An arginine on one of the target's strands lies at the heart of this site, a long, positively charged side chain with a leucine and a tyrosine close by. The target is a DUF2945 domain-containing protein from Bdellovibrionota, possibly just one domain of it, and the binder is a 94-residue helical minibinder.

Target sequence: MAAFKKNENVQWKYLGRPIYGKVEEVFFESITKTIKGKKITRNGSKEKPAYLVKSEAGNIALKLETELEKVMKSSAKTPRVFAKD

Starting binder: GPSLKEILVDSVAYKPPFSKKVKRTIIEALGDKKLAKKLMKIINKHKEDNPQPSKEGLRRLARNLRRFVRKNAKKLSPEVRRNILKFIRTVENQ

The two are predicted to dock like this:
């Protein structure tokens, strides 16, 4: 059974930082997608699905189930690193 | 407030433009406006060349940052150099 479903809020890490986003699609098999001109492969399975996710910034990624977490209440927002003038 | 290392990591991870406040903070940390602008230019070039996360792009970023540290070692305080090296290691370990 997949741990996450389409439209579920999820988080993952990049450079040690939480990235927040949403599940767009679930794959129960190996999947390859072209993302910004590069082919990205994730070896999903029925036991460990792969997920197409979209970050709050609009960036698309392919992630395995082990790379995703459910969103925690206090971590639901992308930190504001830079304040606008 | 956040350390220089944290500011630089966040600038790569979240990719917002450098605000006036963040620019001022980096300039004050480095003690040299031209040097701070050069560092930010390296990061901005990386963001322009890599609109999506890329291991090759991060590797090139780390290489350019290490060159920056080498070329400017005498102008960088030990504390600033340590923070930039921690930032570089974060990039390399992705």
């Amino acid at each position: 059974m997949a741990a996450f479903k389409k439209n579920e809020n999820v988080q993952w890490k990049y450079l040690g930082r939480p990235i927040y986003g949403k599940v767009e699609e679930v794959f129960f098999e190996s999947i390859t997608k072209t993302i910004k001109g590069k082919k990205i492969t994730r070896n999903g399975s029925k036991e460990k699905p792969a997920y197409l996710v979209k970050s709050e910034a609009g960036n698309i990624a392919l992630k395995l189930e082990t790379e995703l977490e459910k969103v925690m209440k206090s971590s639901a927002k992308t930190p504001r690193v830079f304040a606008k003038d | 407030g956040p350390s220089l290392k944290e500011i630089l990591v966040d600038s790569v991870a979240y990719k917002p433009p450098f605000s006036k406040k963040v620019k001022r903070t980096i300039i004050e940390a480095l003690g040299d406006k031209k040097l701070a602008k050069k560092l930010m230019k390296i990061i901005n070039k990386h963001k322009e060349d890599n609109p999506q996360p890329s291991k090759e792009g991060l590797r090139r970023l780390a290489r350019n940052l290490r060159r920056f540290v080498r070329k400017n070692a005498k102008k960088l305080s030990p504390e600033v150099r340590r923070n930039i090296l921690k930032f570089i290691r974060t990039v390399e370990n992705q």

All structures here are computed, and every effect on binding is a prediction drawn from them rather than a measurement.

At the start, the binder's first helix lies against that arginine, target Arg17, with binder Asp10 forming a salt bridge to it. Binder Tyr14 sits among target Arg17, Ile19 and Pro79, while the binder's last helix and tail meet target Leu15. Both chains have a Tyr14, so take care: residues below are the binder's unless marked as the target's. Each mutant is built on the current lead and compared with it.

The first mutant has alanine in place of Glu6, isoleucine in place of Val9 and histidine in place of Gln52, and is predicted to bind more tightly. In the first helix, position 6 loses a backbone hydrogen bond to target Arg17, while Ile9 keeps valine's contact there. Loop residue 52 moves from target Lys36 and Asn59 onto target Ile35, Ile40 and Ala61, and hydrogen-bonds to the backbone of target Leu62. A ring plausibly suits this nonpolar patch, though its contribution is not isolated. All three substitutions enter the current lead.

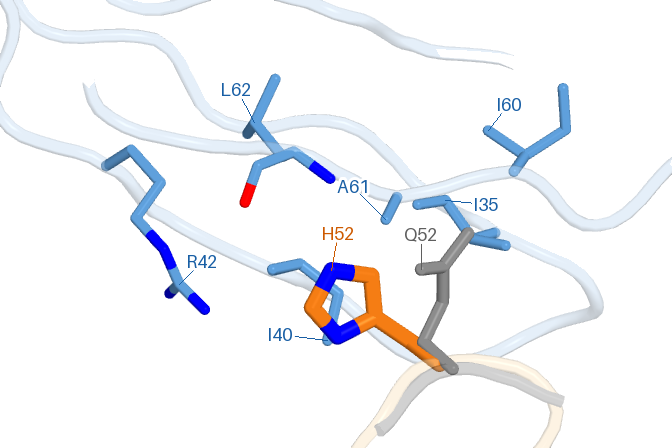
Histidine in place of Gln52 near target Ile35, Ile40 and Ala61, with the old binder overlaid on the new pose; old side chains are gray, new ones orange and target residues blue. The close-ups each come from a single predicted structure, whose polar contacts are dashed; some don't hold up in repeat predictions, and the text doesn't count them.

With glycine in place of Ala6, proline in place of Ser11, asparagine in place of Lys21 and leucine in place of Ser54, the predicted effect is strongly negative. The binder cannot be placed reliably, so its new contacts are unknown. Glycine and proline both tend to destabilize helices, and here both fall in the helix facing target Arg17.

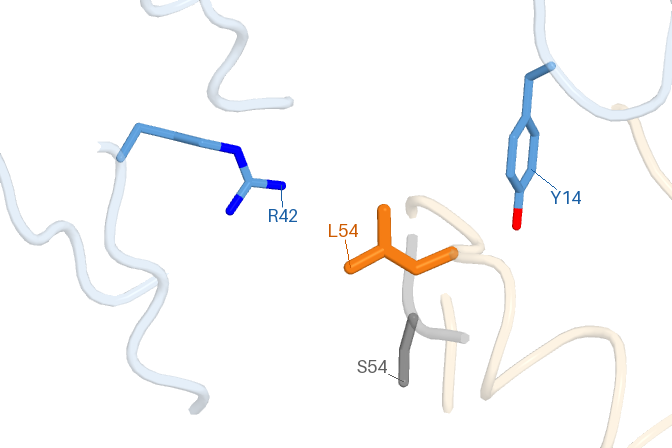
Leucine in place of Ser54, overlaid on the lead's pose near target Tyr14 and Arg42.

A mutant with lysine in place of Ile9, Asp10 and Pro17, plus phenylalanine in place of His52, is predicted to bind much more weakly. Its position on the target is uncertain. Asp10 pairs with target Arg17 in the lead, so lysines at 9 and 10 probably turn attraction into repulsion. Phenylalanine cannot be judged in such company.

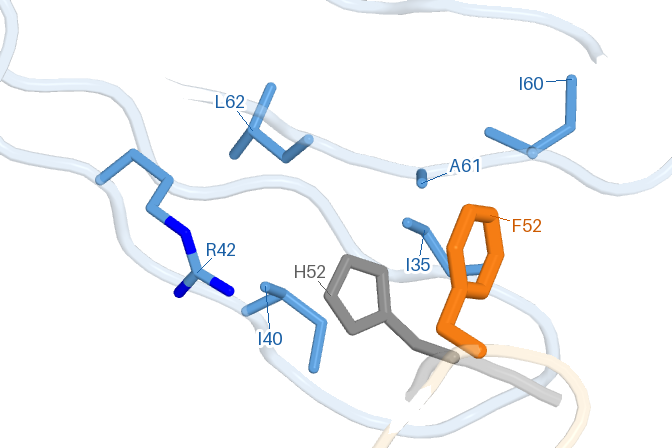
Phenylalanine in place of His52, overlaid on the lead's pose near target Ile35, Ile40 and Ala61.

Isoleucine in place of Ser19, threonine in place of Ser54 and phenylalanine in place of Val91 have a large negative predicted effect, with no dependable pose. The two loop serines and Val91, in the last helix, only graze the target in the lead, so contacts do not explain the loss.

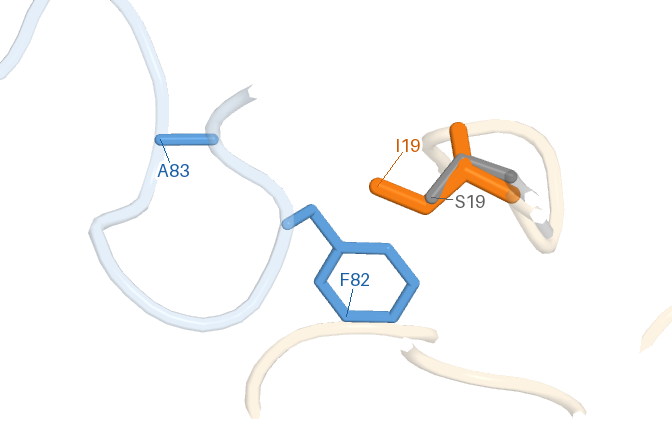
Isoleucine in place of Ser19, with target Phe82 and Ala83.

Next come proline in place of Ile9 and asparagine in place of Gln94, and binding is predicted to be far weaker. No trustworthy arrangement emerges. Proline may distort the first helix at target Arg17. Terminal Gln94 touches target Tyr14 and Leu15 and hydrogen-bonds to the latter's backbone, which the shorter asparagine may not reach.

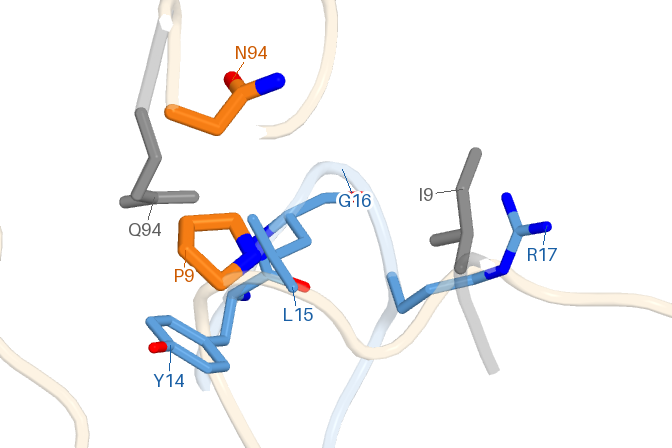
Asparagine in place of Gln94 and proline in place of Ile9, overlaid on the lead's pose beside target Tyr14, Leu15 and Arg17.

For glutamate in place of both Ser19 and Lys21, with methionine in place of Leu58, the predicted effect is sharply negative and the pose unresolved. Only Leu58, in the fourth helix, has a substantial contact to lose, against target Tyr14. Flexible methionine might support that ring less well, but the glutamates could also be responsible.

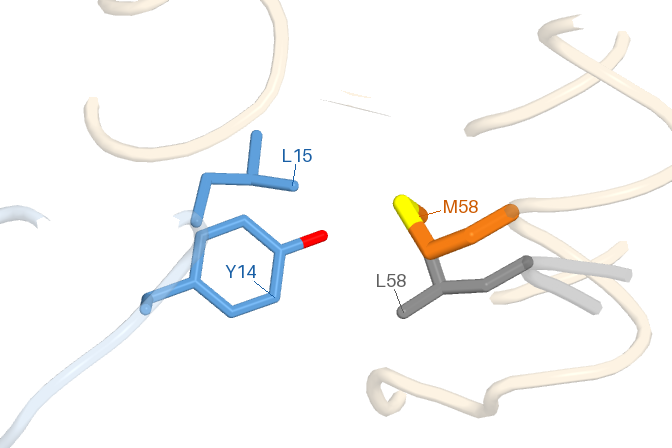
Methionine in place of Leu58, with target Tyr14 and Leu15.

With leucine in place of Tyr14 and tyrosine in place of Ser19, the binder is predicted to bind much more weakly. Leu14 keeps target Pro79 but loses target Arg17 and Ile19, along with hydrogen bonds to target Pro18 and Asn59. Position 19 still only brushes target Phe82. The likelier cause is therefore leucine, which lacks tyrosine's broad ring and hydroxyl.

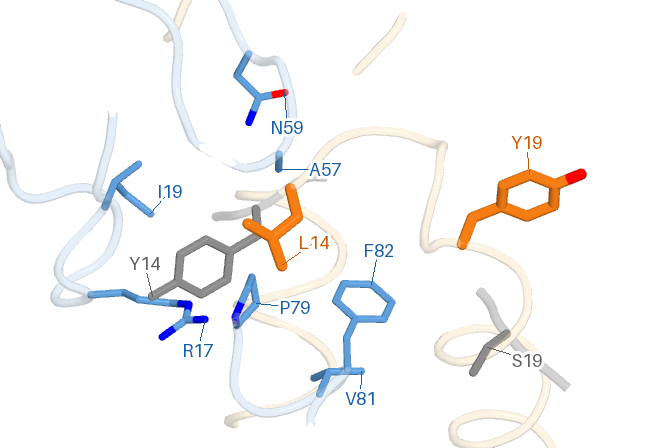
Leucine in place of Tyr14 and tyrosine in place of Ser19, with target Arg17, Ile19, Pro79 and Phe82.

Alanine in place of Ile9, combined with isoleucine in place of both Pro17 and Leu58, has a strongly negative predicted effect. The model settles on no clear complex. Alanine offers target Arg17 less surface, and isoleucine branches closer to the backbone than leucine, possibly spoiling the fit against target Tyr14.

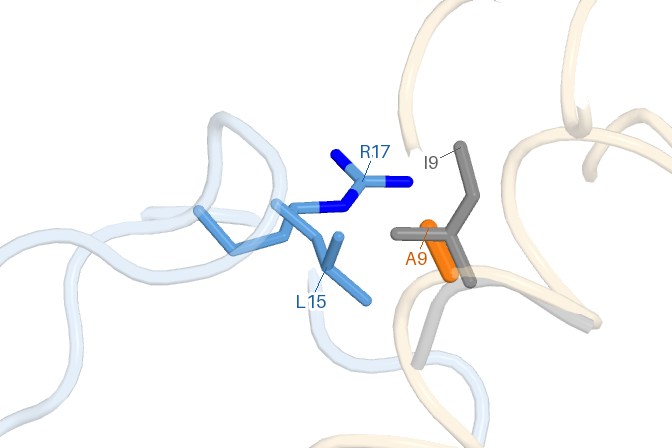
Alanine in place of Ile9, with target Leu15 and Arg17.

Given lysine in place of Tyr14, aspartate in place of Val22 and glutamate in place of His52, the binder is predicted to bind far more weakly, and its placement is doubtful. Charges replace both interface rings, as well as a second-helix valine that rests on target Phe82. Any of these could be costly.

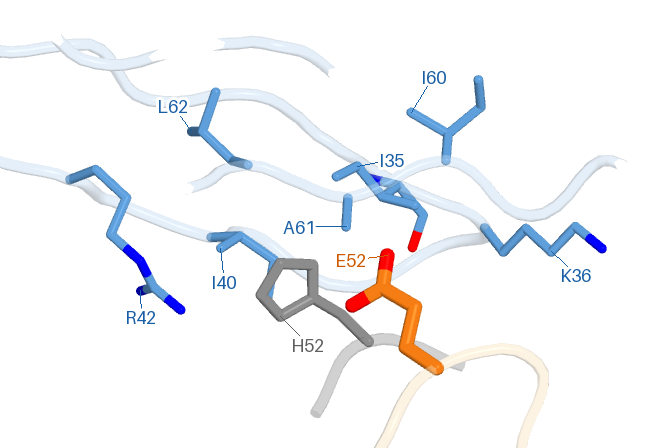
Glutamate in place of His52, with target Ile35, Ile40, Arg42 and Ala61.

Aspartate in place of Val22, now with tyrosine in place of His52, gives a positive predicted effect. Tyr52 covers target Ile35, Ile40 and Ala61, although this model lacks the hydrogen bond to target Leu62. Asp22 gives up target Phe82 and finds no steady partner here. The larger ring may fill the nonpolar patch better, and Asp22 seems unlikely to explain the previous mutant's loss. Both substitutions join the current lead.

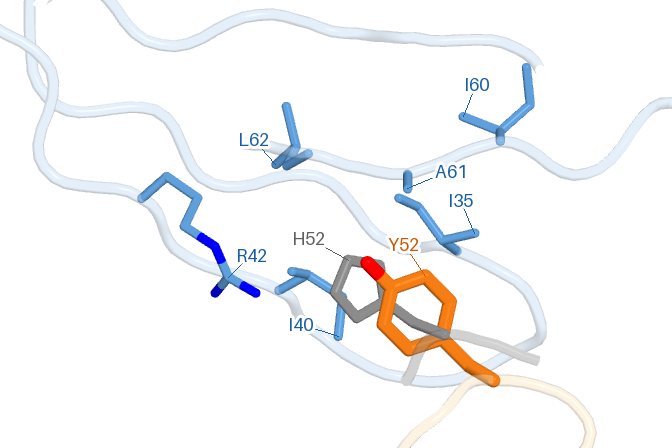
Tyrosine in place of His52, with target Ile35, Ile40, Ala61 and Leu62.

Glutamine in place of Lys23 and valine in place of Ile27 leave predicted binding essentially unchanged. Both sit in the second helix, without lasting target contact before or after, and neither is kept.

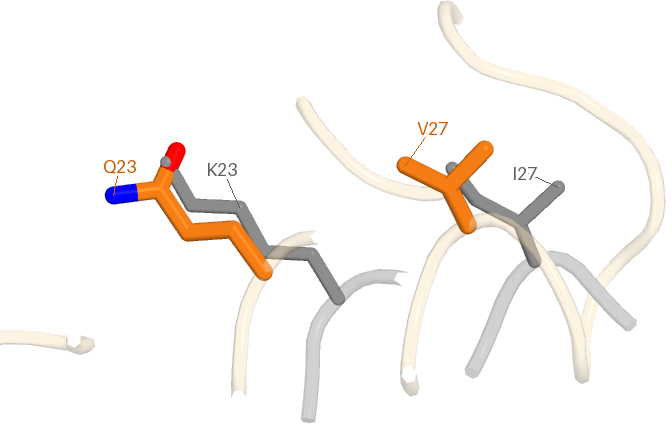
Glutamine in place of Lys23 and valine in place of Ile27, with no target residue close enough to draw.

When the binder carries tyrosine in place of Ala6, phenylalanine in place of Ala13 and valine in place of Tyr52, it is predicted to bind much more weakly. No credible pose results. Ala13 fits against target Leu15 and Arg17, where a ring may be too bulky, while valine may be too short to cover the patch around target Ile40.

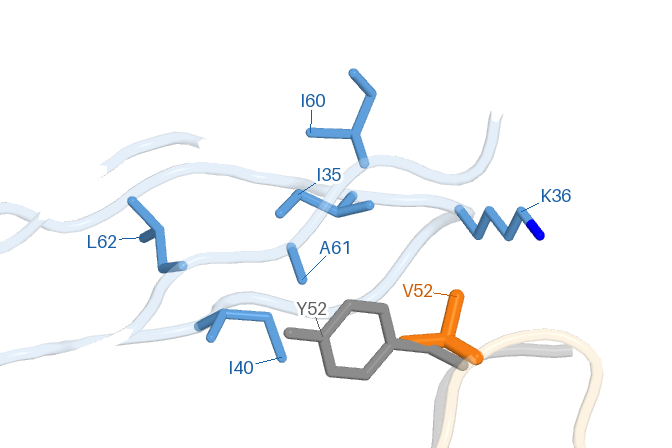
Valine in place of Tyr52, overlaid on the lead's pose near target Ile35, Ile40 and Ala61.

Another mutant has aspartate in place of Ala6, glycine in place of Lys15, glutamine in place of Lys23 and leucine in place of Val69, and is predicted to bind more tightly. Where alanine hardly reaches target Arg17, Asp6 forms a salt bridge. Asp10 gains a salt bridge to target Arg80 and contact with target Val81, and Pro2 meets target Arg80. The other three substituted positions have no steady target contact, though shedding lysines may help beside these arginines. Better charge matching is a reasonable inference, and all four substitutions pass into the current lead.

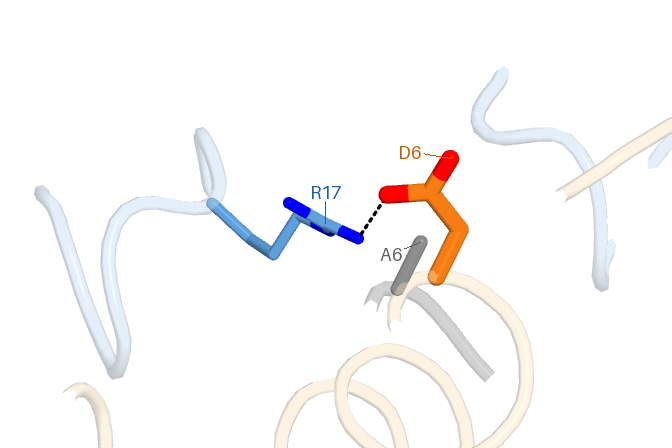
Aspartate in place of Ala6, with target Arg17.

The predicted effect of glycine in place of Ile9, tyrosine in place of Glu48, glutamate in place of Thr90 and asparagine in place of Gln94 is heavily negative, and the pose is uncertain. Glycine removes the side chain lying against target Arg17. Thr90 and Gln94 both touch target Leu15, a poor neighbor for a new charge.

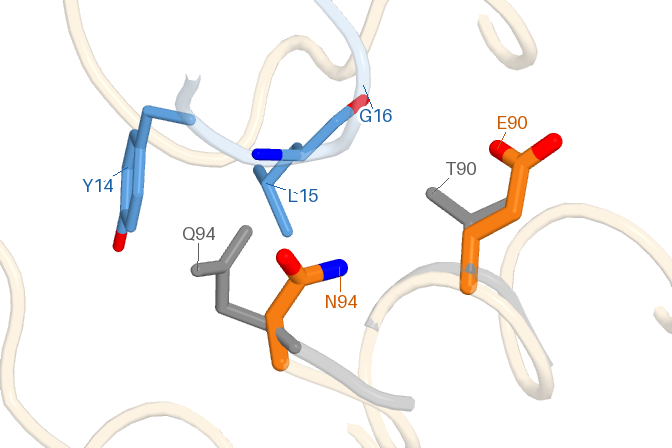
Asparagine in place of Gln94 and glutamate in place of Thr90, overlaid on the lead's pose beside target Tyr14 and Leu15.

With alanine in place of Pro51 and Ser54, aspartate in place of Pro53 and isoleucine in place of Thr90, the binder is predicted to bind more weakly. Asp53 gains a salt bridge to target Lys63, and Ile90 keeps target Leu15. However, Tyr52 leaves target Ile35, Ile40 and Ala61 for target Tyr14 and Asn59. Its flanking prolines probably hold the loop in shape, and the new salt bridge apparently does not compensate.

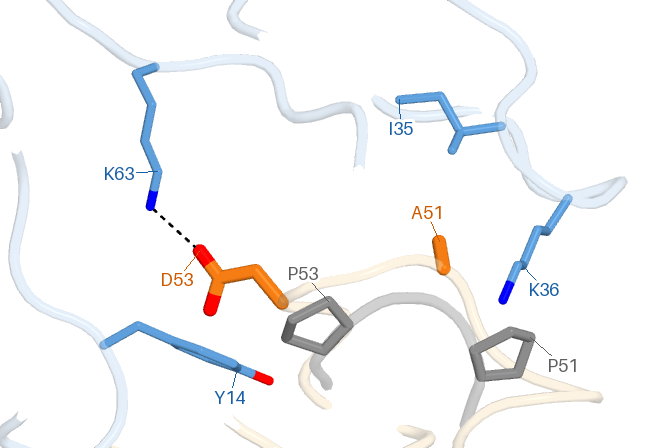
Aspartate in place of Pro53 and alanine in place of Pro51, with target Tyr14, Ile35, Lys36 and Lys63.

Lysine in place of both Tyr14 and Pro16, glutamate in place of Tyr52 and asparagine in place of Gln94 have a large negative predicted effect. Of tyrosine's partners, Lys14 keeps only target Ile19, and Lys16 leaves target Val81 and Phe82. Glu52 gains a salt bridge to target Arg42 but loses target Ile35. Asn94 loses target Tyr14 and the hydrogen bond to target Leu15, consistent with its shorter reach.

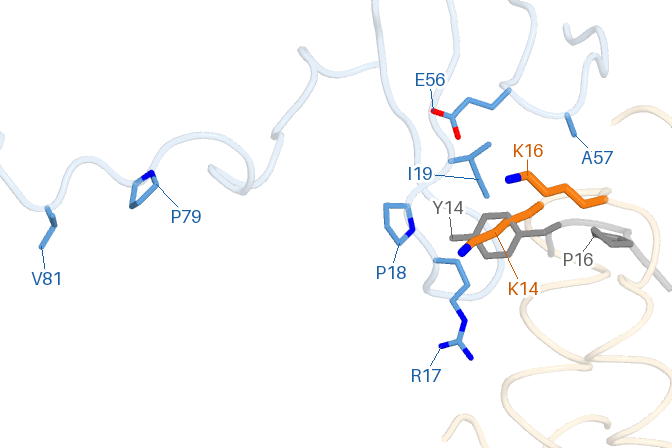
Lysine in place of Tyr14 and Pro16, with target Arg17, Ile19, Pro79 and Val81.

A binder bearing lysine in place of Ile7, methionine in place of Ile9, phenylalanine in place of Tyr14 and alanine in place of Ser54 is predicted to bind far more weakly. It cannot be positioned with confidence. Phenylalanine lacks the hydroxyl that presumably bonds to the backbone of target Pro18, but Lys7 also brings positive charge near target Arg80, so the hydroxyl's value remains unproven.

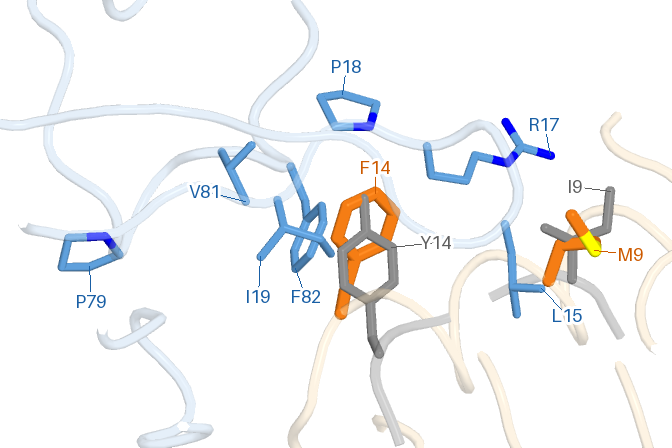
Phenylalanine in place of Tyr14 and methionine in place of Ile9, with target Arg17, Pro18 and Ile19.

With just lysine in place of Tyr14 and glutamate in place of Tyr52, the predicted effect is strongly negative. The pose shifts, Lys14 loses most of tyrosine's contacts, and Pro2 and Asp10 let go of target Arg80. Glu52 again pairs with target Arg42. Replacing both tyrosines thus suffices for a large loss without Lys16 or Asn94, though their individual shares are unknown.

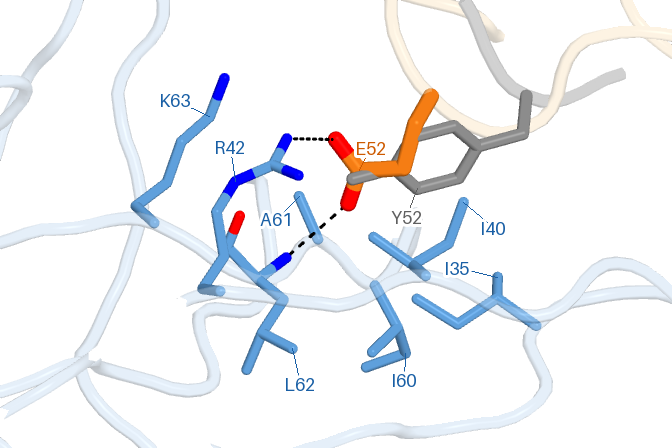
Glutamate in place of Tyr52, with target Ile35, Ile40, Arg42 and Leu62.

Valine in place of Ile9 and lysine in place of Ala13 yield a mutant predicted to bind much more weakly. Val9 still touches target Arg17, as in the starting design. Lys13 leaves target Leu15 and Arg17 for target Tyr14 and Ile19, and binder Tyr14 loses both target Arg17 and its hydrogen bond to target Pro18. A long, positive side chain in this snug spot probably displaces its neighbor.

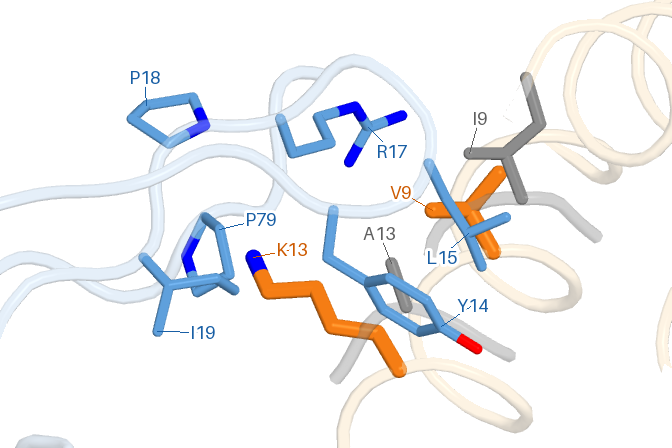
Lysine in place of Ala13 and valine in place of Ile9, with target Leu15, Arg17, Pro18 and Ile19.

The best design overall carries Asp6, Ile9, Gly15, Asp22, Gln23, Tyr52 and Leu69, and is predicted to bind much more tightly than the start. In its confidently modeled interface, Asp22 forms a salt bridge to target Arg80, and Tyr52 hydrogen-bonds to the backbone of target Leu62.

Final binder: GPSLKDILIDSVAYGPPFSKKDQRTIIEALGDKKLAKKLMKIINKHKEDNPYPSKEGLRRLARNLRRFLRKNAKKLSPEVRRNILKFIRTVENQ

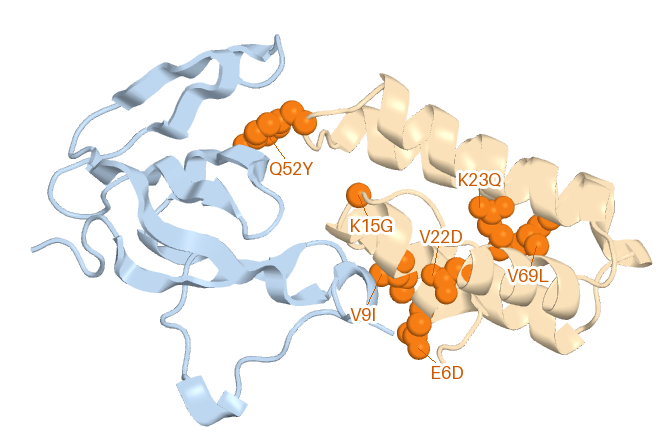
The whole final complex, with the target pale blue, the binder pale orange and side chains that differ from the start as orange spheres.

For this target, the predictions favor aspartates at binder positions 6, 10 and 22, facing target Arg17 and Arg80, with isoleucine at 9 and a small alanine at 13. They favor tyrosine at 14, spanning target Arg17, Ile19 and Pro79, and a ring at 52, preferably tyrosine, held between prolines over target Ile35, Ile40 and Ala61. Pro53, Leu58, Thr90 and Gln94 complete the interface around target Tyr14 and Leu15. Most substitutions come in groups, so these preferences are inferences. The predictions argue against positive charge near the target's arginines, bulk at 13, glycine or proline within the first helix, and giving up ring contacts for a new salt bridge.